An isoleucine on a strand of the target, a NIPSNAP domain-containing protein from Vibrio, offers its backbone for hydrogen bonding to an antibody Fv. Every structure and binding change here is computed, not observed.

Target: MEVIMLYRIDPEKDLMFAREFLDKPLGSPSPGLSRVLNRMRYDPTGHQLFILTKVPFKEFVLVEMPPEREKPLVYMEEFQFSSIEEAEVELFKMRWKALTGKDLEAQLSE

Starting design: VH: QVQLVQSGAEVKKPGASVKVSCKASGYNFTNYDISWVRQAPGQGIEWMGWILQLFGSTNYAQKVQGRVTMTTDRSTSTAYMDLRSLRSDDTAVYYCARVQIDPDGNYLFWLLDSVWGQGTTVTVSS VL: DVVMTQSPLSLPVTLGQPASISCRSSQSLEMFYGVTLLNWFQQRPGQSPRRLIYKASNRASGVPDRFSGSGSGTDFTLKISRVEAEDVGFYYCMQDVQLPLTFGGGTKVEIK

Co-folded model of the target and the binder:
């Protein structure tokens, strides 16, 4: 049985990869950013955030999938976007804060 | 056991309306959506629209916009398609199909899945 | 609207032989993040359609492994590795990249 070691995001050293992501959210990630993104998709609580297309190419929303199989998706009405880039950026910022405890916008505006 | 069962065949005159029902069983109806398509005799498949229950919204194909209303009744797990001002070129078999949400990476996509109703033949003739 | 063009329109096949159906779209079906929203449906005589392939290459549950999908961008192929008698019917590609959802004109597969 192989043990998969989880990458631990360092909010100072990995800030360069957060900058890379925000510059080109839909670009081809460097190996370093790829590790950050792969870590961000794992949530040991089973809580999952997704981008759902409300109107193809025009309206995107964040939804929460609860870990309990029978519970419905939670529509996060306050998180609606007109572009996929905006949705990706917001999702990244939420995950950055959840995993590092740091507010990414605050780090970048200093 | 997962199925969609549609109402029976209808014969209508031009200018009339038809309301086709689509009753779901064997799954949690509120976790999915319903799309409607039609297939004229000897023709391919034409999408008519869908009702997205998560948002309480509908999208209709432009060809039927203004003449169609799609609804659901969650208490009976039933979807309805009401087509008004019928014309002879509305003669077709009408299908409801389940719309699933499919995850891929950060995304959920709307997909027509394998669960389709048996079809309802609507014949419009004078 | 995205136009979906299938070829051939009619495909007579010999039992046990491979078959191939082509589908072309008027615009790319690749979403910005690499997911390709191209689907294949089968409609046997007198039956409702059923899904064979989704996202270009994924077999739907219960679909035999003799069916495979491939392609990207605007050019897609459905292959049947060994045609069986039950494979007679119409085959449709469909895109769900944008509304309205659009289907190809269909390919009739029949035993010669």
């Amino acid at each position: 049985m192989e043990v998969i070691m989880l990458y631990r995001i360092d909010p100072e050293k990995d800030l360069m990869f957060a900058r890379e992501f925000l510059d080109k959210p839909l670009g081809s990630p460097s190996p370093g950013l790829s590790r950050v993104l792969n870590r961000m998709r794992y949530d040991p609580t089973g809580h999952q955030l997704f981008i759902l297309t409300k109107v193809p190419f025009k309206e995107f929303v964040l939804v929460e999938m609860p870990p309990e199989r029978e519970k419905p998706l939670v529509y996060m009405e306050e998180f609606q976007f007109s572009s996929i880039e905006e949705a990706e950026v917001e999702l990244f910022k939420m995950r950055w804060k959840a995993l590092t405890g740091k507010d990414l916008e605050a780090q970048l505006s200093e | 056991q997962v199925q969609l069962v549609q109402s029976g065949a209808e014969v209508k005159k031009p200018g009339a309306s038809v309301k086709v029902s689509c009753k779901a069983s064997g799954y949690n109806f509120t976790n999915y959506d319903i799309s409607w398509v039609r297939q004229a005799p000897g023709q391919g498949i034409e999408w008519m629209g869908w009702i997205l229950q998560l948002f309480g919204s509908t999208n209709y194909a432009q060809k039927v916009q203004g003449r169609v209303t799609m609804t659901t009744d969650r208490s009976t797990s039933t979807a309805y398609m009401d087509l008004r001002s019928l014309r002879s070129d509305d003669t077709a078999v009408y299908y409801c199909a389940r719309v699933q949400i499919d995850p891929d990476g950060n995304y959920l996509f709307w997909l027509l899945d394998s669960v389709w109703g048996q079809g309802t033949t609507v014949t419009v003739s004078s | 609207d995205v136009v979906m063009t299938q070829s051939p329109l009619s495909l007579p096949v010999t039992l046990g032989q491979p078959a191939s159906i082509s589908c072309r779209s008027s615009q790319s079906l690749e979403m910005f993040y690499g997911v390709t929203l191209l689907n294949w449906f089968q409609q046997r005589p007198g039956q409702s359609p059923r899904r064979l392939i989704y996202k270009a290459s994924n077999r739907a549950s219960g679909v035999p492994d003799r069916f495979s999908g491939s392609g990207s961008g605007t050019d897609f192929t459905l292959k049947i590795s060994r045609v069986e008698a039950e494979d007679v019917g119409f085959y449709y590609c469909m895109q769900d990249v944008q509304l309205p959802l659009t289907f190809g004109g269909g390919t009739k597969v029949e035993i010669k």

Numbering is sequential along each chain. Binder residues carry VH or VL, and all others are the target's. That isoleucine, Ile51, pairs with VH Asn106 and VH Leu108 in CDR-H3. Each step modifies the incumbent, the best design so far.

## Step 1

Is binding gained or reduced with VH Leu52→Met/Phe55→Tyr/Tyr107→His/Leu108→Phe? Sharply reduced, in the prediction. In the incumbent, VH Phe55 rests against Leu52, Lys54, Val61 and Tyr75, VH Tyr107 hydrogen-bonds to Glu88, and VH Leu108 meets Phe50. The variant cannot be placed reliably, so its contacts offer no explanation.

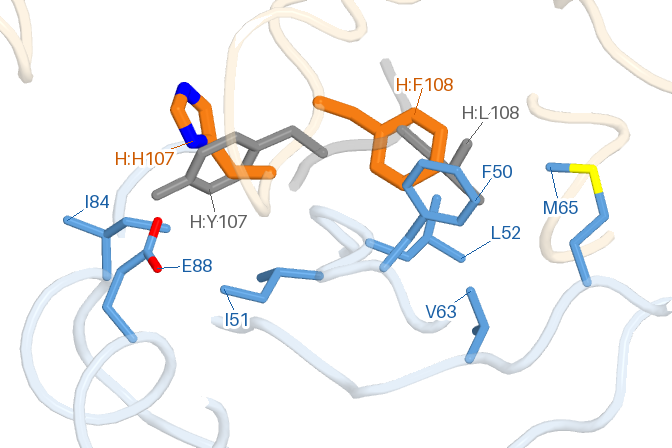
VH Leu108→Phe/Tyr107→His near Phe50, Ile51 and Glu88, with old side chains gray, new ones orange and target residues blue. In every panel, a dashed line is a polar contact in that particular model; the description keeps to bonds found in a majority of the models.

## Step 2

After VH Phe55→Tyr/Asn106→Pro/Leu108→Pro and VL Leu99→Lys, how well does this binder bind? Probably far less well, and its position becomes uncertain. Proline lacks a backbone amide hydrogen, so it may disrupt the pairing with Ile51.

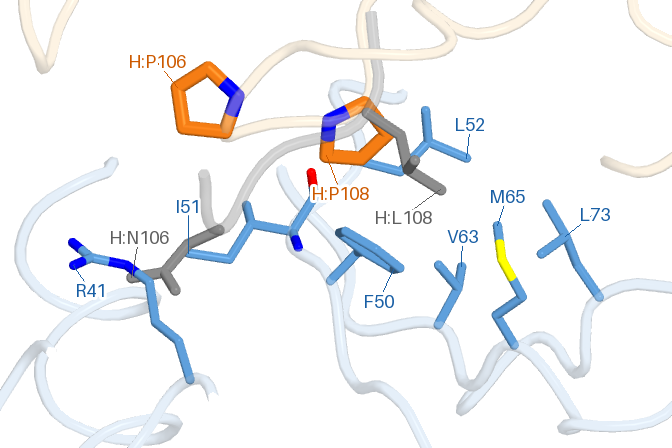
VH Leu108→Pro/Asn106→Pro, laid onto the earlier pose beside Phe50, Ile51 and Leu52.

## Step 3

If we introduce VH Leu54→Arg/Tyr107→Glu, should we expect improvement? No, expect a steep decline. VH Arg54 gains a backbone bond to Leu73, and VH Glu107 hydrogen-bonds to Thr53. Apparently neither repays the tyrosine's lost packing against Ile51 and Ile84 or its bond to Glu88.

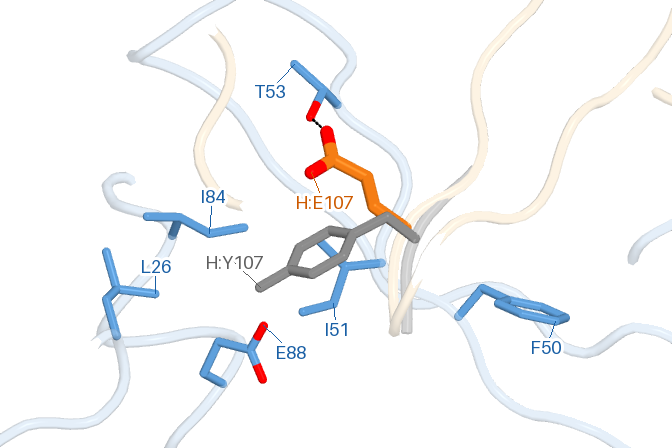
VH Tyr107→Glu among Ile51, Thr53, Ile84 and Glu88.

## Step 4

What happens to binding with VH Asn106→Gln/Phe109→Tyr/Trp110→Phe and VL Val97→Tyr? It probably improves, making this the incumbent. VH Gln106 keeps the bonds to Ile51 and Glu88 while trading Arg95 and Leu91 for Arg41. VH Phe110 still meets Leu52, VH Tyr109 only grazes the strand, and VL Tyr97 firms up a faint contact with Phe57. VH Leu108 adds a backbone bond to Thr53. Longer strand pairing may help, but no swap is isolated.

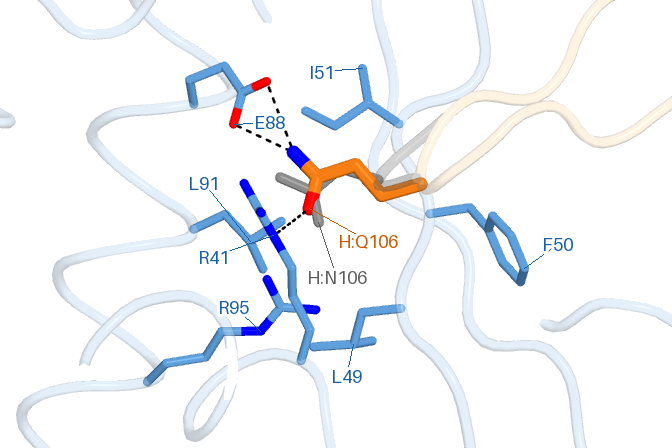
VH Asn106→Gln beside Arg41, Ile51, Glu88 and Arg95.

## Step 5

Is binding gained or reduced with VH Leu54→Ile/Leu111→Thr and VL Glu30→Val? Gained, by prediction, and these swaps carry forward. VH Ile54 meets Tyr75 as the leucine does, the other two positions make no lasting contact, and VH Ile101 shifts from Leu73 to Leu52. These contacts do not clearly explain the gain.

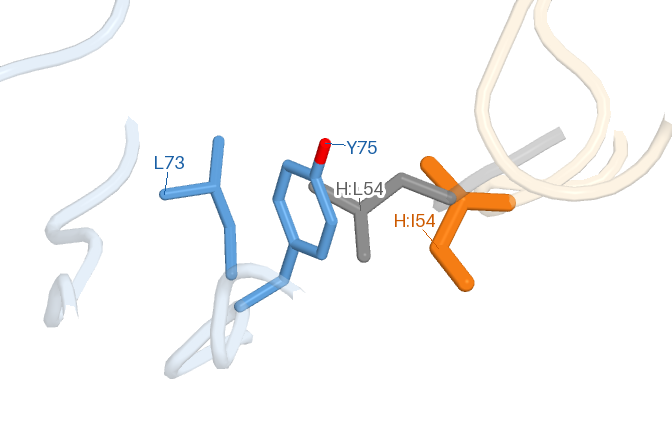
VH Leu54→Ile beside Leu73 and Tyr75.

## Step 6

After VH Gln106→Ile/Tyr109→Ser, how well does the Fv bind? Probably less well than the incumbent. VH Ile106 loses glutamine's bonds to Ile51 and Glu88, while VH position 109 stays marginal. The missing bonds are the likelier cause.

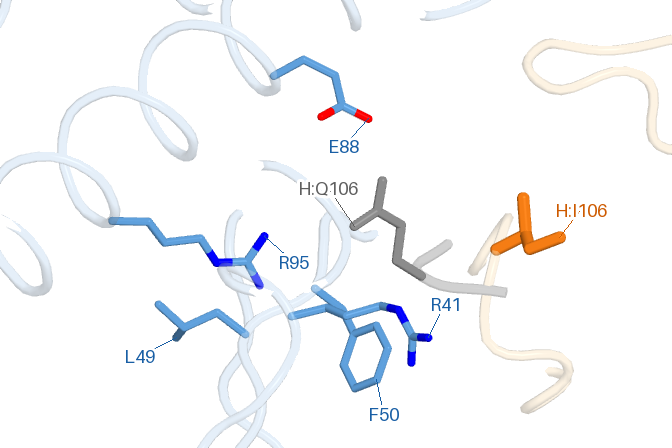
VH Gln106→Ile near Arg41, Glu88 and Arg95.

## Step 7

Should we expect improvement from VH Gln106→Phe/Leu108→Ile/Tyr109→Leu and VL Phe32→Ala? No, expect a large decline, with no dependable bound structure. Phenylalanine cannot supply glutamine's side-chain bond to Glu88, and alanine removes the ring lying against Leu26 and Ile84. Either could contribute, as could reshaping VH Leu108.

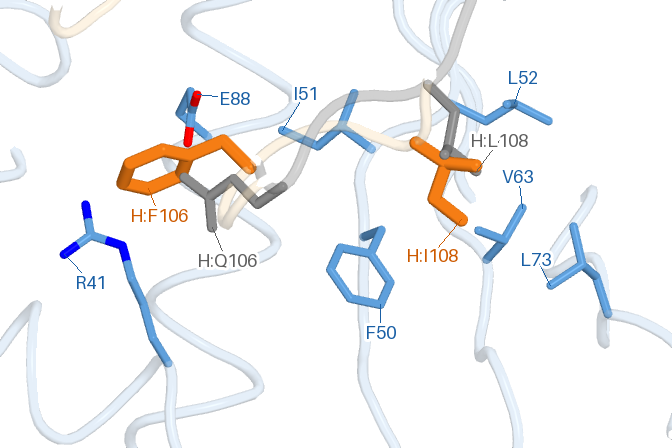
VH Leu108→Ile/Gln106→Phe near Phe50, Ile51 and Glu88.

## Step 8

What happens when the binder carries VH Leu108→Asp and VL Phe32→Leu? Binding probably deteriorates badly, and no convincing placement emerges. VH Leu108 sits among Phe50, Leu52 and Val63, where burying a charge is likely costly. Losing the VL ring may add to the damage.

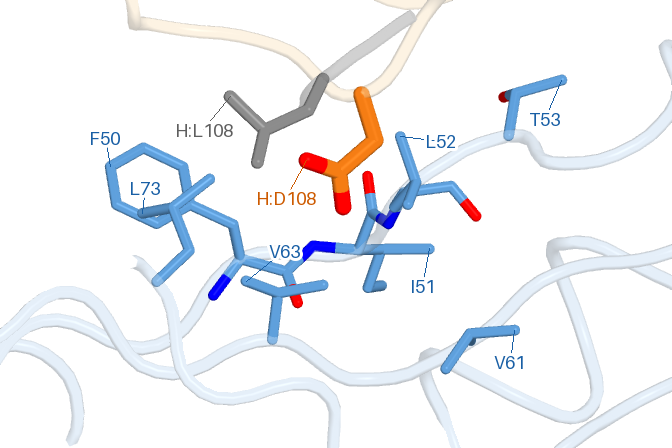
VH Leu108→Asp, laid onto the earlier pose among Phe50, Leu52 and Val63.

## Step 9

Is binding gained or reduced with VH Phe55→Trp/Ser57→Gln/Tyr107→Ala and VL Phe32→Met? Predicted binding is greatly reduced. In CDR-H2, VH Trp55 keeps the old packing and hydrogen-bonds to Glu77, while VH Gln57 bonds to Lys54 and Glu59. But VH Ala107 only brushes Ile51, and VL Met32 loses Leu26. As in step 3, removing the tyrosine plausibly outweighs new bonds.

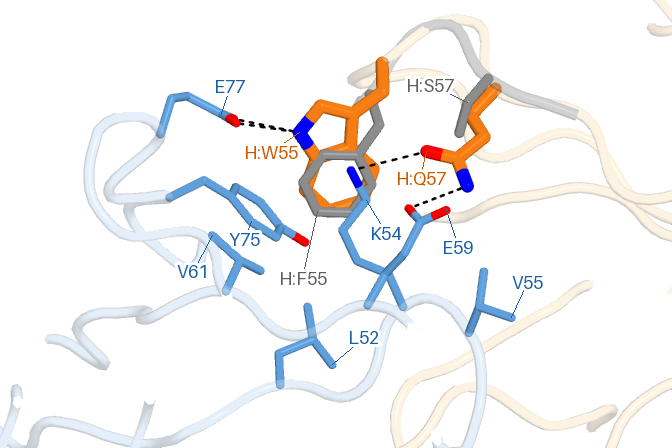
VH Phe55→Trp/Ser57→Gln near Lys54, Glu59, Tyr75 and Glu77.

## Step 10

After VH Ile54→Leu/Gln106→Asn/Phe110→Met and VL Tyr97→Leu, how well does it bind? Probably much less well. VH Asn106 recovers its original contacts and VL Leu97 still meets Phe57, but VH Leu54 leaves Tyr75, VH Met110 loses Leu52, and VH Leu108 trades Val63 for Leu73. Thinner hydrophobic packing may be responsible.

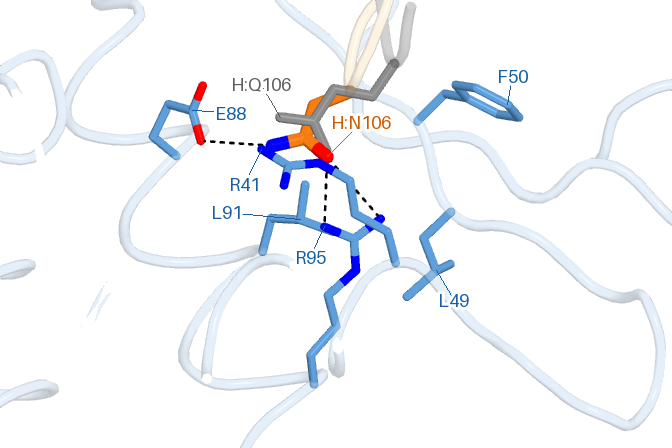
VH Gln106→Asn near Glu88, Leu91 and Arg95.

## Step 11

If we introduce VH Pro103→Ile/Phe110→Gln and VL Tyr33→Asn, should the binder improve? No, expect no meaningful change, so the incumbent stays. VH Ile103 gains contact with Phe50 and Met65. VH Gln110 exchanges packing on Leu52 and Lys54 for bonds to the backbone of Thr53 and Lys54, and VL position 33 stays unengaged. Gains and losses may cancel.

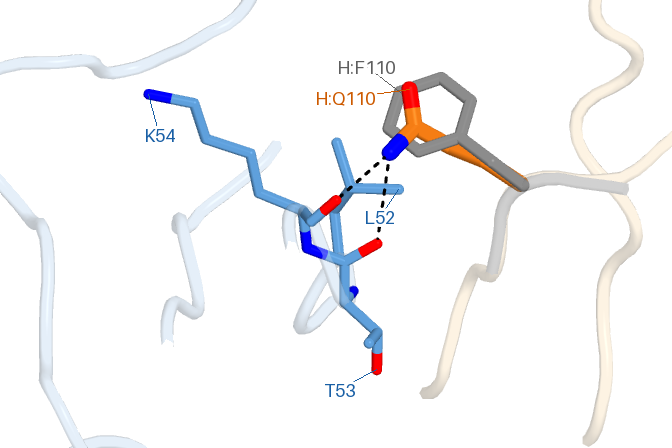
VH Phe110→Gln beside Leu52, Thr53 and Lys54.

## Step 12

What happens to binding with VH Leu52→Arg/Phe55→Glu/Asn59→Asp and VL Leu99→Tyr? It probably deteriorates. VH Glu55 forms a salt bridge with Lys54 but gives up the ring's contacts with Leu52, Val61 and Tyr75. VL Tyr99 adds a bond to the Lys54 backbone, and the other swaps remain peripheral. Charge pairing seems a poor substitute for covering this patch.

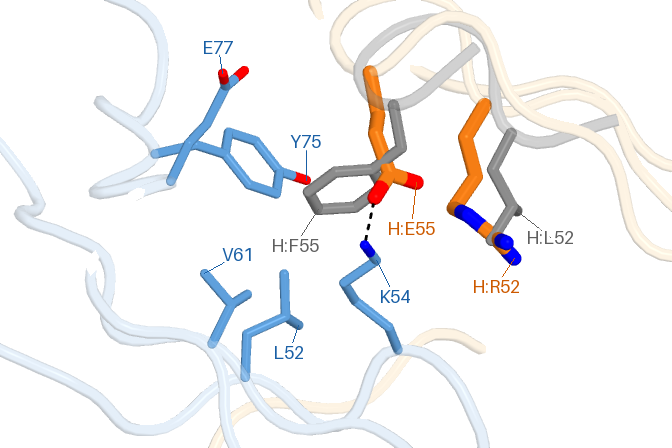
VH Phe55→Glu/Leu52→Arg near Lys54, Val61 and Tyr75.

## Step 13

Is binding gained or reduced with VH Pro103→Val/Phe110→Leu? Gained, as modelled, giving a new incumbent. VH Val103 reaches Phe50, where the proline has no steady hold. VH Leu110 keeps Leu52 and Lys54, and VH Leu52 settles against Lys54, though VH Ile101 leaves the target's Leu52. The added packing may help, but step 11 also reaches Phe50 without improving, so keeping VH position 110 hydrophobic may matter too.

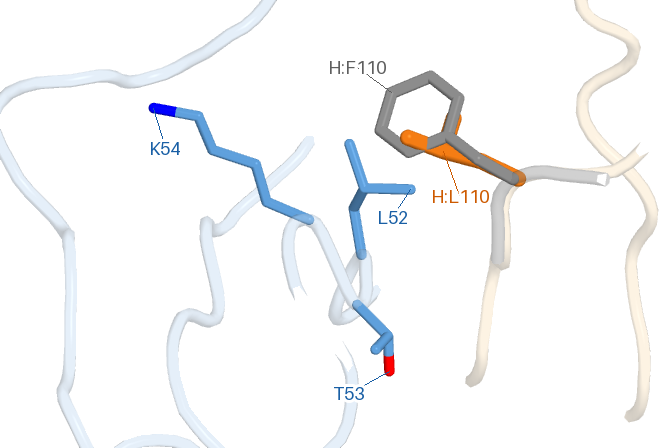
VH Phe110→Leu beside Leu52, Thr53 and Lys54.

## Step 14

After VH Leu52→Gln/Tyr107→Arg and VL Tyr97→Leu, how well does this binder bind? Probably far less well. VH Arg107 retains the tyrosine's neighbours and salt-bridges to Glu88, while VH Gln52 bonds to the Lys54 backbone. VL Leu97 keeps Phe57, although VL Met31 loses it. The contacts hardly explain so large a drop, though the missing aromatic rings may matter.

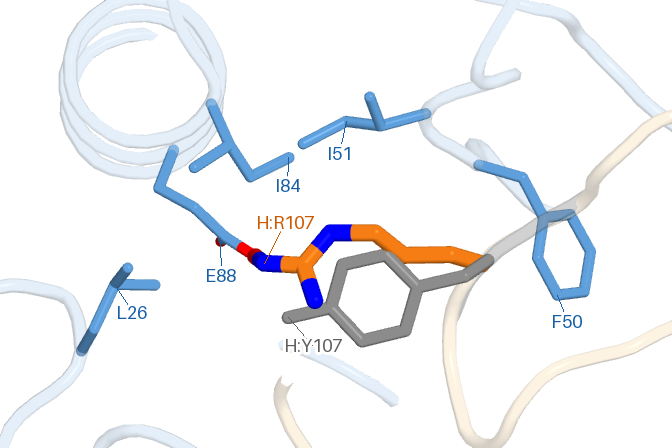
VH Tyr107→Arg among Ile51, Ile84 and Glu88.

## What the target wants

The best design comes from step 13 and is predicted to bind far better than the start. It carries VH Leu54→Ile/Pro103→Val/Asn106→Gln/Phe109→Tyr/Trp110→Leu/Leu111→Thr and VL Glu30→Val/Val97→Tyr.

Final design: VH: QVQLVQSGAEVKKPGASVKVSCKASGYNFTNYDISWVRQAPGQGIEWMGWILQIFGSTNYAQKVQGRVTMTTDRSTSTAYMDLRSLRSDDTAVYYCARVQIDVDGQYLYLTLDSVWGQGTTVTVSS VL: DVVMTQSPLSLPVTLGQPASISCRSSQSLVMFYGVTLLNWFQQRPGQSPRRLIYKASNRASGVPDRFSGSGSGTDFTLKISRVEAEDVGFYYCMQDYQLPLTFGGGTKVEIK

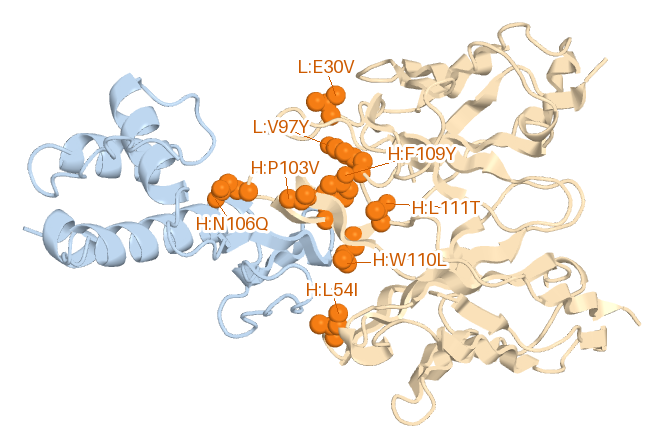
The final complex, with the target pale blue, the binder pale orange and side chains that differ from the start as orange spheres.

The predictions favor a CDR-H3 that pairs its backbone with Ile51 and Thr53. Within it, they favor hydrogen-bonding glutamine at VH 106, tyrosine at VH 107 against Ile84 and Glu88, and leucine at VH 108 among Phe50, Leu52 and Val63, flanked by aliphatic side chains at VH 103 and VH 110. Around that core, the favored design sets aromatic rings at VH 55 against Val61 and Tyr75, VL 32 against Leu26 and Ile84, and VL 97 against Phe57.

Because the swaps come in groups, each preference is an inference. Together they argue against prolines in the pairing segment, hydrophobic side chains at VH 106, replacing VH Tyr107 or VH Leu108, and trading hydrophobic packing for charge.